Target sequence (a DUF1508 domain-containing protein from Pecentumvirus): MTKTDIILKKGKVNLVHTGGTFEASGYTFEYAGFSLFVSKLNNRWSVSEVSTGRELGPYSVSTRKEAIDRVCRLIVNHKQTVQKAVDKAEKI

Starting sequence (a 94-residue minibinder): MRVTREQAEEVLRLIDEFERLYEEAERTGEVSPEFREVVKRLFELIAKILGRPLPERDSPGNDPKWMYVVVMQGYDVLKDNPLFAEVEAEHRRQ

Predicted structure:
Amino acid sequence: MTKTDIILKKGKVNLVHTGGTFEASGYTFEYAGFSLFVSKLNNRWSVSEVSTGRELGPYSVSTRKEAIDRVCRLIVNHKQTVQKAVDKAEKI
Amino acid sequence: MRVTREQAEEVLRLIDEFERLYEEAERTGEVSPEFREVVKRLFELIAKILGRPLPERDSPGNDPKWMYVVVMQGYDVLKDNPLFAEVEAEHRRQ
């Protein structure tokens, strides 16, 4: 697992939550063919998948680096399942 | 994070049940009430171990694959704890 190719671009993404959607500010990046978004909400960092607006890791962390590291590990360990989940889910 | 042996054992029991119910959900195309309950218990226990609030933002809905991804993200984090890793190794030897 390597992060040397990850490029963060500032942006805003619509995210899903219970009861609707909301716009969040943060950073988009690409990893292993996935479009991802890391953002800070309530002083904690988490990563969402851009096309669905859904969280790939509900357990937020204190640093941006750790949030990115955790989602990259998730994708490495479960790439096919993550891909199928994203393909099937409703797009935002 | 701090985990007790009892918590680790309960997570591992729930993970075994979760894996079995996930396979059933994928085979049948249906999310059973038992599967939803195991997912809920895992979210609650993992959140407690991590010292984090319960996830509120995103619901996996009725998609077993998204449920699997979200549960396994938390489980993968627990493996960083030395006691959890030891209990997992013991559990696998049963």

The site spanned the target's strand residues around Arg44 and Glu55, its Leu56–Ser62 loop, and a mostly helical stretch from Arg70 to Ala89. The binder met it with helix 2, helix 3 and the loop between them. All structures and effects on binding were computed, not measured. Each mutant was compared with the parent sequence, meaning the best design up to that point.

## Mutant 1

p.Trp66Glu came out far behind in the prediction. In binder helix 3, Trp66 had rested against target Arg54, Leu56, Ala85, Val86 and Ala89 and hydrogen-bonded to the Glu55 backbone. The mutant could not be placed reliably, but a carboxylate probably suited this largely nonpolar pocket poorly.

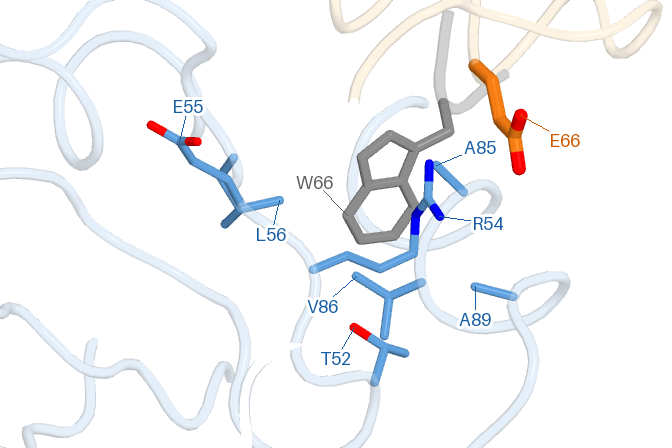
p.Trp66Glu near target Arg54, Leu56 and Ala85, with the old side chain in gray, the new one in orange and target residues in blue. Only one of the repeated predictions is pictured each time, with dashes for its possible hydrogen bonds; the text goes by what most predictions agree on, which may be fewer bonds.

## Mutant 2

p.Trp66Gln was predicted to be severely damaging. It also gave no dependable model of the complex. Since glutamine is neutral, the likely problem was loss of the large indole ring, beyond any effect of charge.

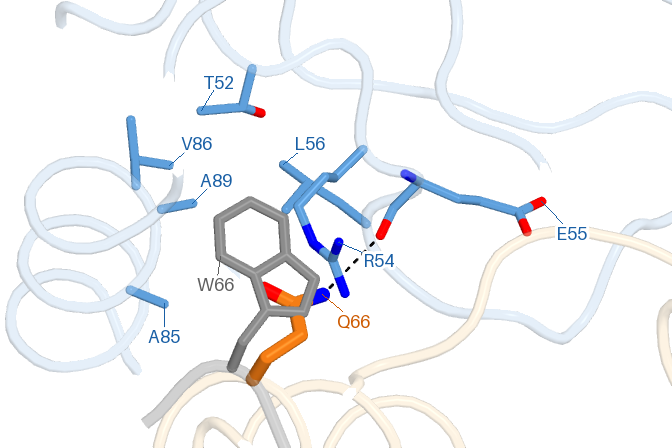
p.Trp66Gln beside target Glu55, Leu56 and Val86.

## Mutant 3

The prediction tolerated p.Val70Ile, and the parent sequence stayed as it was. This helix 3 side chain shifted its contact from target Pro58 to Gly57, while binder Gln73 reached target Tyr59. The extra methylene apparently fitted without adding much.

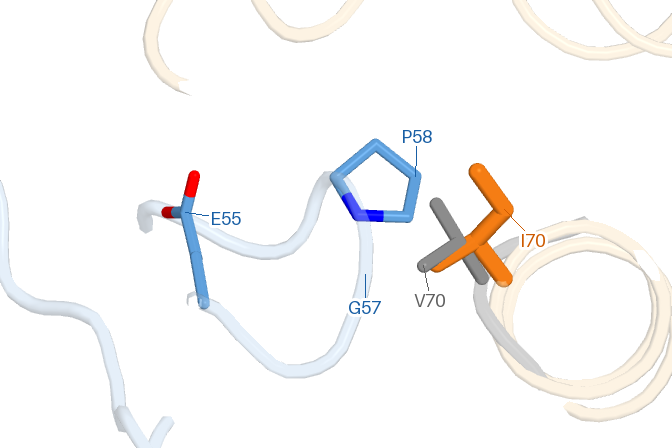
p.Val70Ile with target Glu55, Gly57 and Pro58.

## Mutant 4

With p.Asp76Asn, the design fell behind in the prediction. Asp76, in binder helix 3, had hydrogen-bonded to target Asn77. Asparagine has a similar shape, so the negative charge may have mattered, although the mutant's placement was too uncertain to tell.

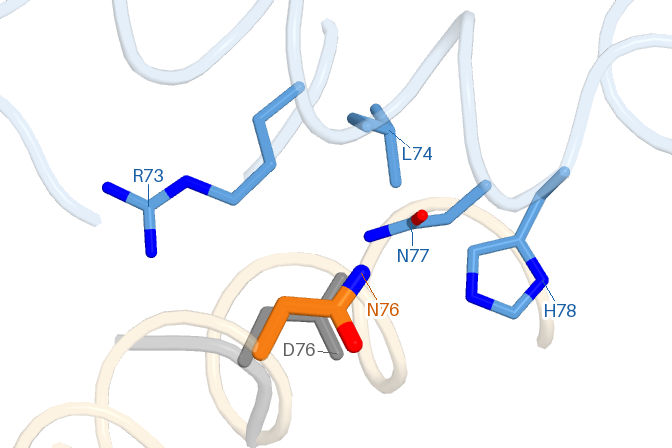
p.Asp76Asn near target Arg73, Asn77 and His78.

## Mutant 5

p.Asp58Asn came out level in the prediction and was not kept. This binder loop residue only grazed target Val16 before and target Glu55 afterwards, which may explain why its charge made little difference.

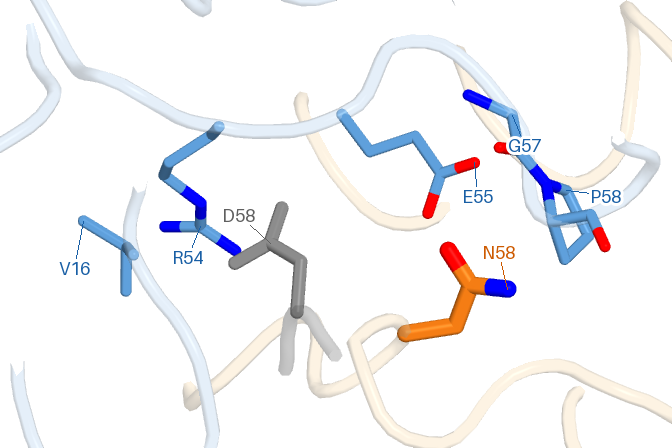
p.Asp58Asn with target Val16, Arg54 and Glu55.

## Mutant 6

p.Asp76Tyr was predicted to be damaging. It replaced the hydrogen-bond partner of target Asn77 with a bulky ring, and no trustworthy pose emerged. Like asparagine, tyrosine lacks the carboxylate, again suggesting that the position favored an acid.

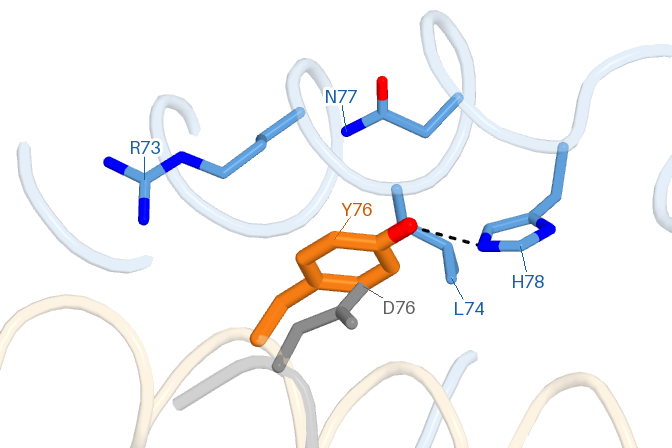
p.Asp76Tyr beside target Arg73, Asn77 and His78.

## Mutant 7

p.Arg52Asp came out far ahead in the prediction and became the parent sequence. In the binder loop, Arg52 had hydrogen-bonded to the target Ser60 backbone but lay close to the like charge of target Arg44. Aspartate formed salt bridges with target Arg44 and Arg70, probably turning repulsion into attraction. Helix 2 also gained contacts, from binder Phe43 to target Pro58 and from binder Ala47 to target Tyr59, which binder Leu50 no longer touched.

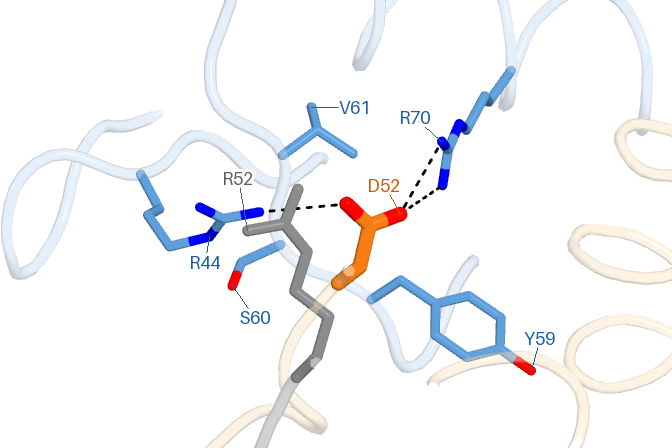
p.Arg52Asp among target Arg44, Ser60 and Arg70.

## Mutant 8

Made in the new parent sequence, p.Trp66Gln was predicted to be highly damaging. Glutamine kept the hydrogen bond to the target Glu55 backbone but none of the ring's packing, and binder Asp52 lost its salt bridge to target Arg44. The hydrogen bond alone seemed insufficient.

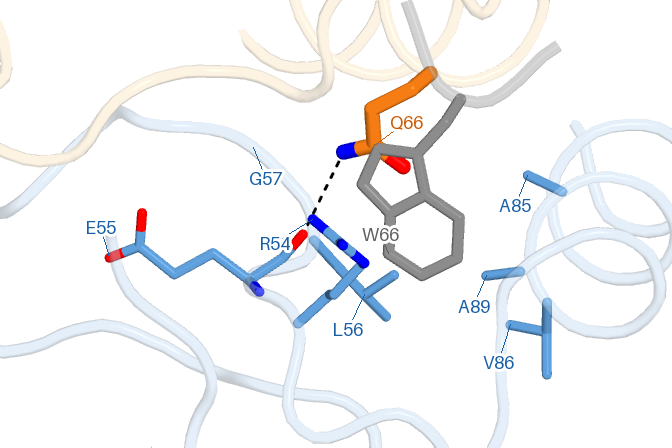
p.Trp66Gln with target Arg54, Glu55, Leu56 and Ala85.

## Mutant 9

p.Trp66Met finished far behind in the prediction. Methionine reached only target Leu56 and Ala85 and made no hydrogen bond to the target Glu55 backbone. The pocket appeared to need tryptophan's breadth as well as its nonpolar character.

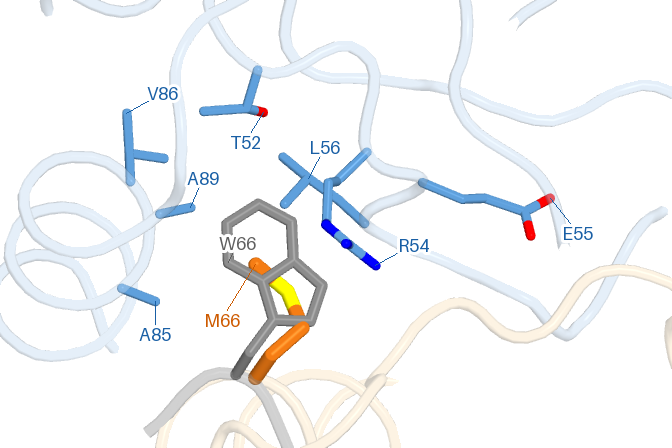
p.Trp66Met near target Leu56, Ala85, Val86 and Ala89.

## Mutant 10

For p.Gln73Phe, the predicted effect was damaging. Gln73, in binder helix 3, had lain against target Arg70 and Leu74 and hydrogen-bonded to the Leu56 backbone. Phenylalanine added contacts with target Gly57, Tyr59 and Val71 but gave up that bond. Satisfying the backbone polar group may have been worth more than the extra packing.

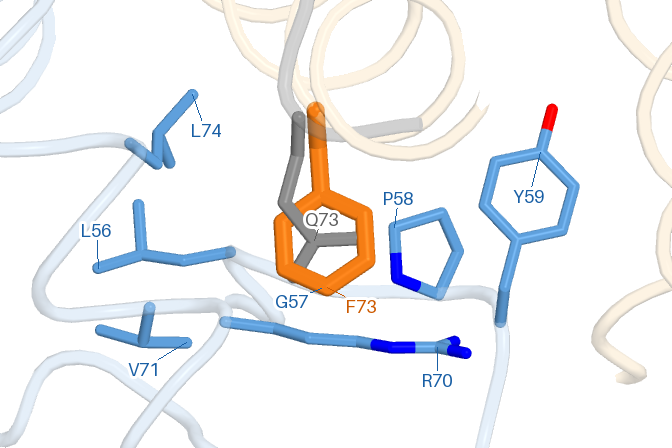
p.Gln73Phe among target Leu56, Tyr59, Arg70 and Leu74.

## Mutant 11

p.Pro55Met was predicted to be advantageous and was carried forward. In the binder loop, proline had touched only target Pro58. Methionine also reached target Ser46, Glu55, Tyr59 and Ser60, and its backbone hydrogen-bonded to that of Pro58. Either the wider packing or the backbone NH, which proline lacks, could have accounted for the gain.

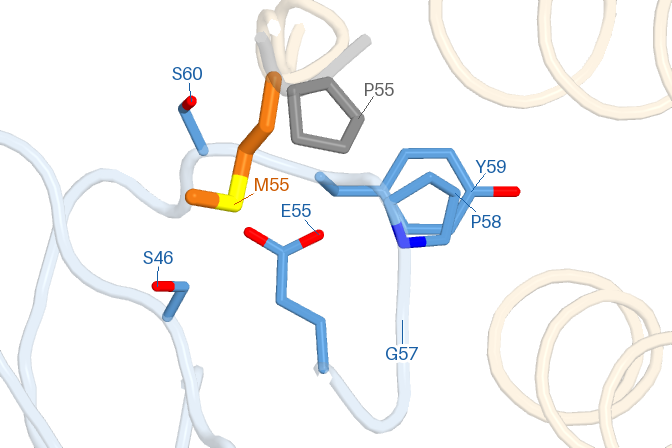
p.Pro55Met with target Ser46, Glu55, Pro58 and Ser60.

## Mutant 12

p.Asp52Val/p.Gln73Ile came out far behind in the prediction. Both new side chains settled against target Tyr59, but valine gave up the salt bridges to target Arg44 and Arg70, and isoleucine lost the hydrogen bond to the target Leu56 backbone. This mutant alone could not apportion the damage.

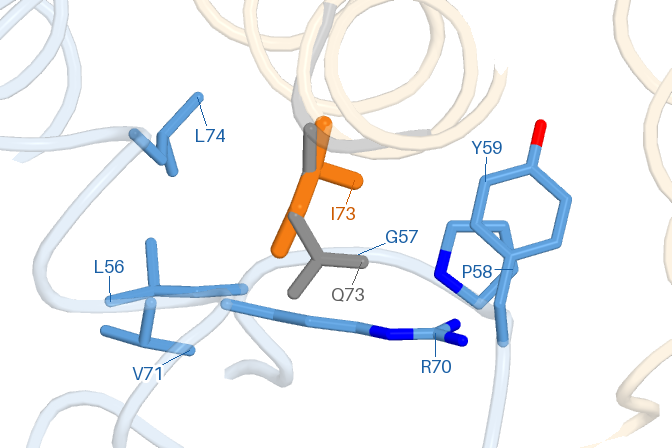
p.Gln73Ile near target Leu56, Tyr59, Val71 and Leu74.

## Mutant 13

Together, p.Asp52Leu/p.Asp63Gly were predicted to be severely damaging. Leucine merely brushed target Arg44 and Arg70. Further along the binder loop, Asp63 had formed a salt bridge with target Lys88, whereas glycine held no lasting contact. Each mutation removed an acid facing basic residues, so either could have contributed.

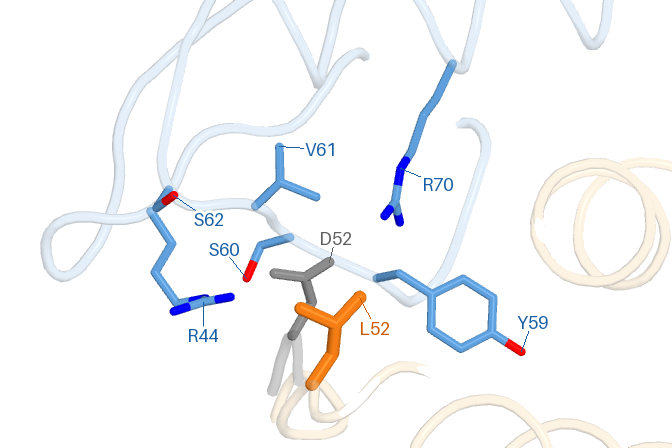
p.Asp52Leu beside target Arg44, Tyr59 and Arg70.

## Mutant 14

p.Met55Ser was predicted to be tolerated, and the parent sequence kept methionine. Serine gave up the broad packing, hydrogen-bonded to target Glu55 and preserved the backbone bond with target Pro58. That shared bond therefore looked more important than bulk, although restored contacts from binder Arg57 to target Leu15, Val16 and Ser48 may have compensated.

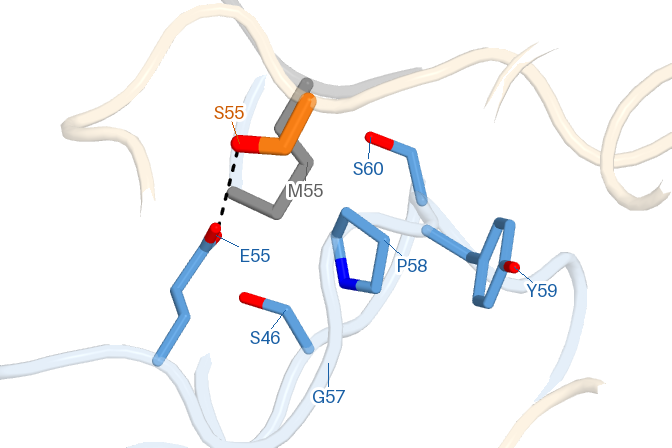
p.Met55Ser with target Ser46, Glu55 and Pro58.

## Mutant 15

On its own, p.Asp52Val fell far behind in the prediction. Contact with target Tyr59 replaced the salt bridges, and neighboring binder Pro53 lost its backbone hydrogen bonding to target Ser60. Valine was thus enough to produce a large loss, leaving the effect of p.Gln73Ile in mutant 12 unresolved.

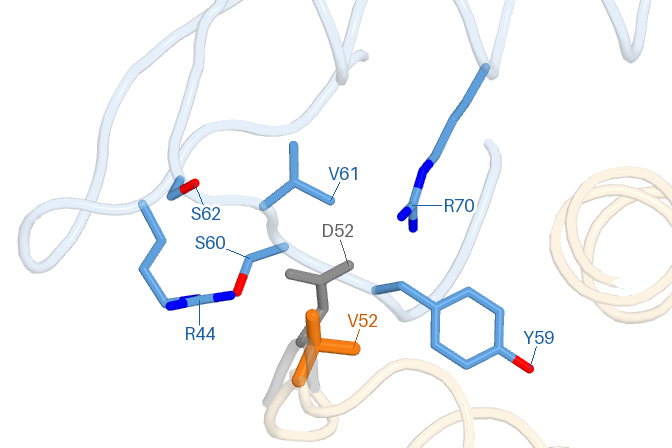
p.Asp52Val near target Arg44, Tyr59, Ser60 and Arg70.

## Mutant 16

p.Asp52Tyr/p.Val77Gln was predicted to be highly damaging. Tyrosine lay against target Pro58 and Tyr59 and hydrogen-bonded to the Pro58 backbone. In binder helix 3, Gln77 kept valine's contact with target Arg70 and added a hydrogen bond. The missing Asp52 salt bridges plausibly outweighed these gains, but neither mutation was tested alone.

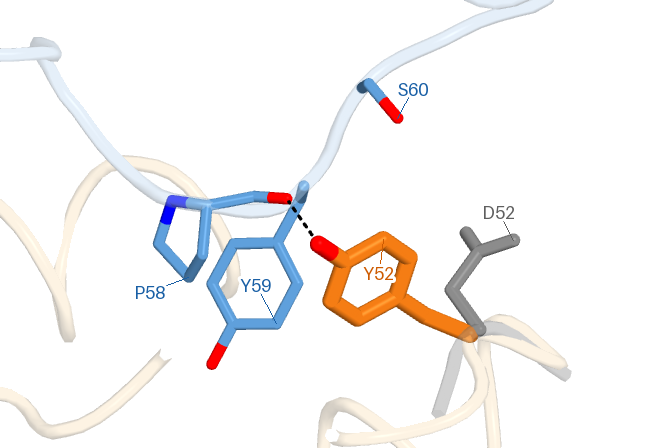
p.Asp52Tyr with target Pro58, Tyr59 and Ser60, the old binder overlaid on the new pose.

## Mutant 17

The prediction put p.Asp52Asn behind the parent sequence. Asparagine touched target Ser60 and hydrogen-bonded to target Arg70 but could not form salt bridges. The loss was smaller than with valine, suggesting that a neutral polar group recovered part of what the charge provided.

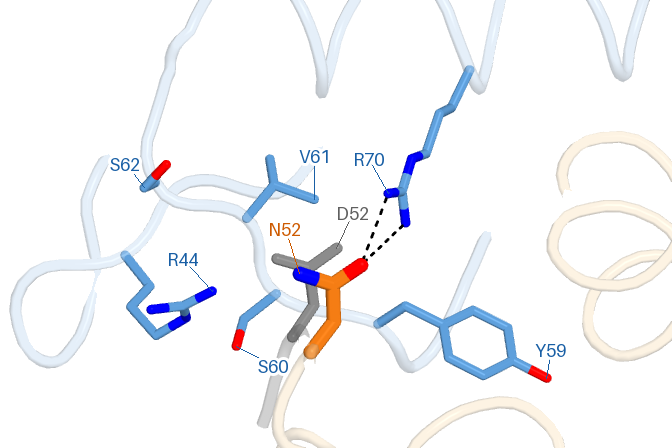
p.Asp52Asn among target Arg44, Ser60 and Arg70.

## Mutant 18

p.Phe43Lys/p.Met55Ser came out ahead in the prediction, and both mutations entered the parent sequence. In binder helix 2, lysine leaned on target Pro58 as phenylalanine had. Serine again bonded to target Glu55 and, through its backbone, to Pro58. Since serine alone had been neutral, the gain pointed to Lys43, by itself or in combination, though the contacts did not show why.

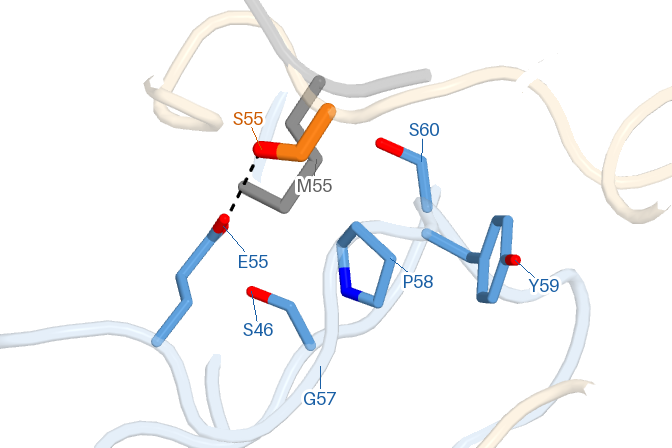
p.Met55Ser beside target Glu55, Pro58 and Tyr59.

## Mutant 19

p.Pro53Asp/p.Lys65Trp was predicted to be damaging. In the binder loop, Asp53 replaced proline's packing against target Arg44 with a salt bridge, while binder Asp52 lost its own, as if the acids competed. In helix 3, Trp65 kept contact with target Lys84 and Ala85 and traded Thr81 for Lys88, which lost its salt bridge to binder Asp63. The mutations' separate effects remained unknown.

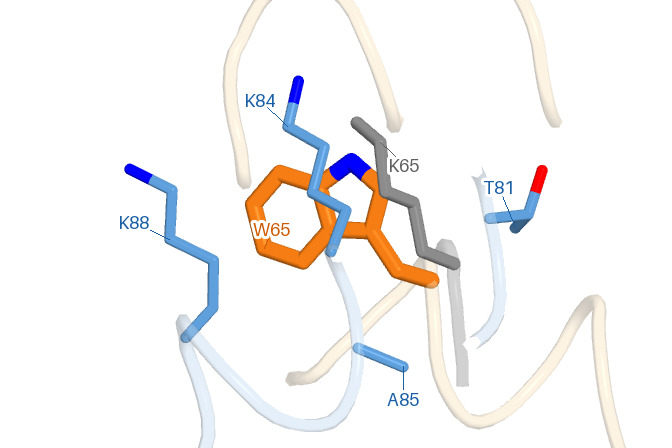
p.Lys65Trp with target Thr81, Lys84, Ala85 and Lys88.

## Best design

Mutant 18, carrying p.Phe43Lys/p.Arg52Asp/p.Pro55Ser relative to the start, was the best overall. It came out far ahead of the starting sequence in the prediction, with a confidently modelled interface.

Final sequence: MRVTREQAEEVLRLIDEFERLYEEAERTGEVSPEFREVVKRLKELIAKILGDPLSERDSPGNDPKWMYVVVMQGYDVLKDNPLFAEVEAEHRRQ

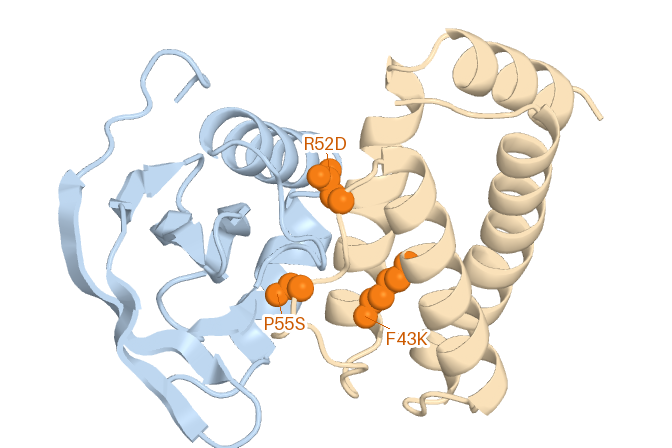
The whole final complex, with the target in pale blue, the binder in pale orange and side chains that differ from the start as orange spheres.

## What the target favored

The predictions most strongly favored tryptophan at binder position 66, filling the pocket around target Leu56 and Ala85, and aspartate at 52, pairing with target Arg44 and Arg70. They also preferred glutamine to phenylalanine at binder position 73, and aspartate to asparagine or tyrosine at 76. At 55, methionine and serine served about equally, probably by offering a backbone NH to target Pro58, and lysine at 43 was favored alongside the serine. Binder positions 58 and 70 tolerated conservative changes. Binder Arg57 and Asp80 formed salt bridges with target Glu55 and Arg73, respectively, but were never varied.

The predictions argued against smaller side chains at binder position 66, positive or uncharged ones at 52, and proline at 55. Mutants that gained nonpolar packing at the cost of the salt bridges at 52 or the hydrogen bond at 73 consistently came out behind.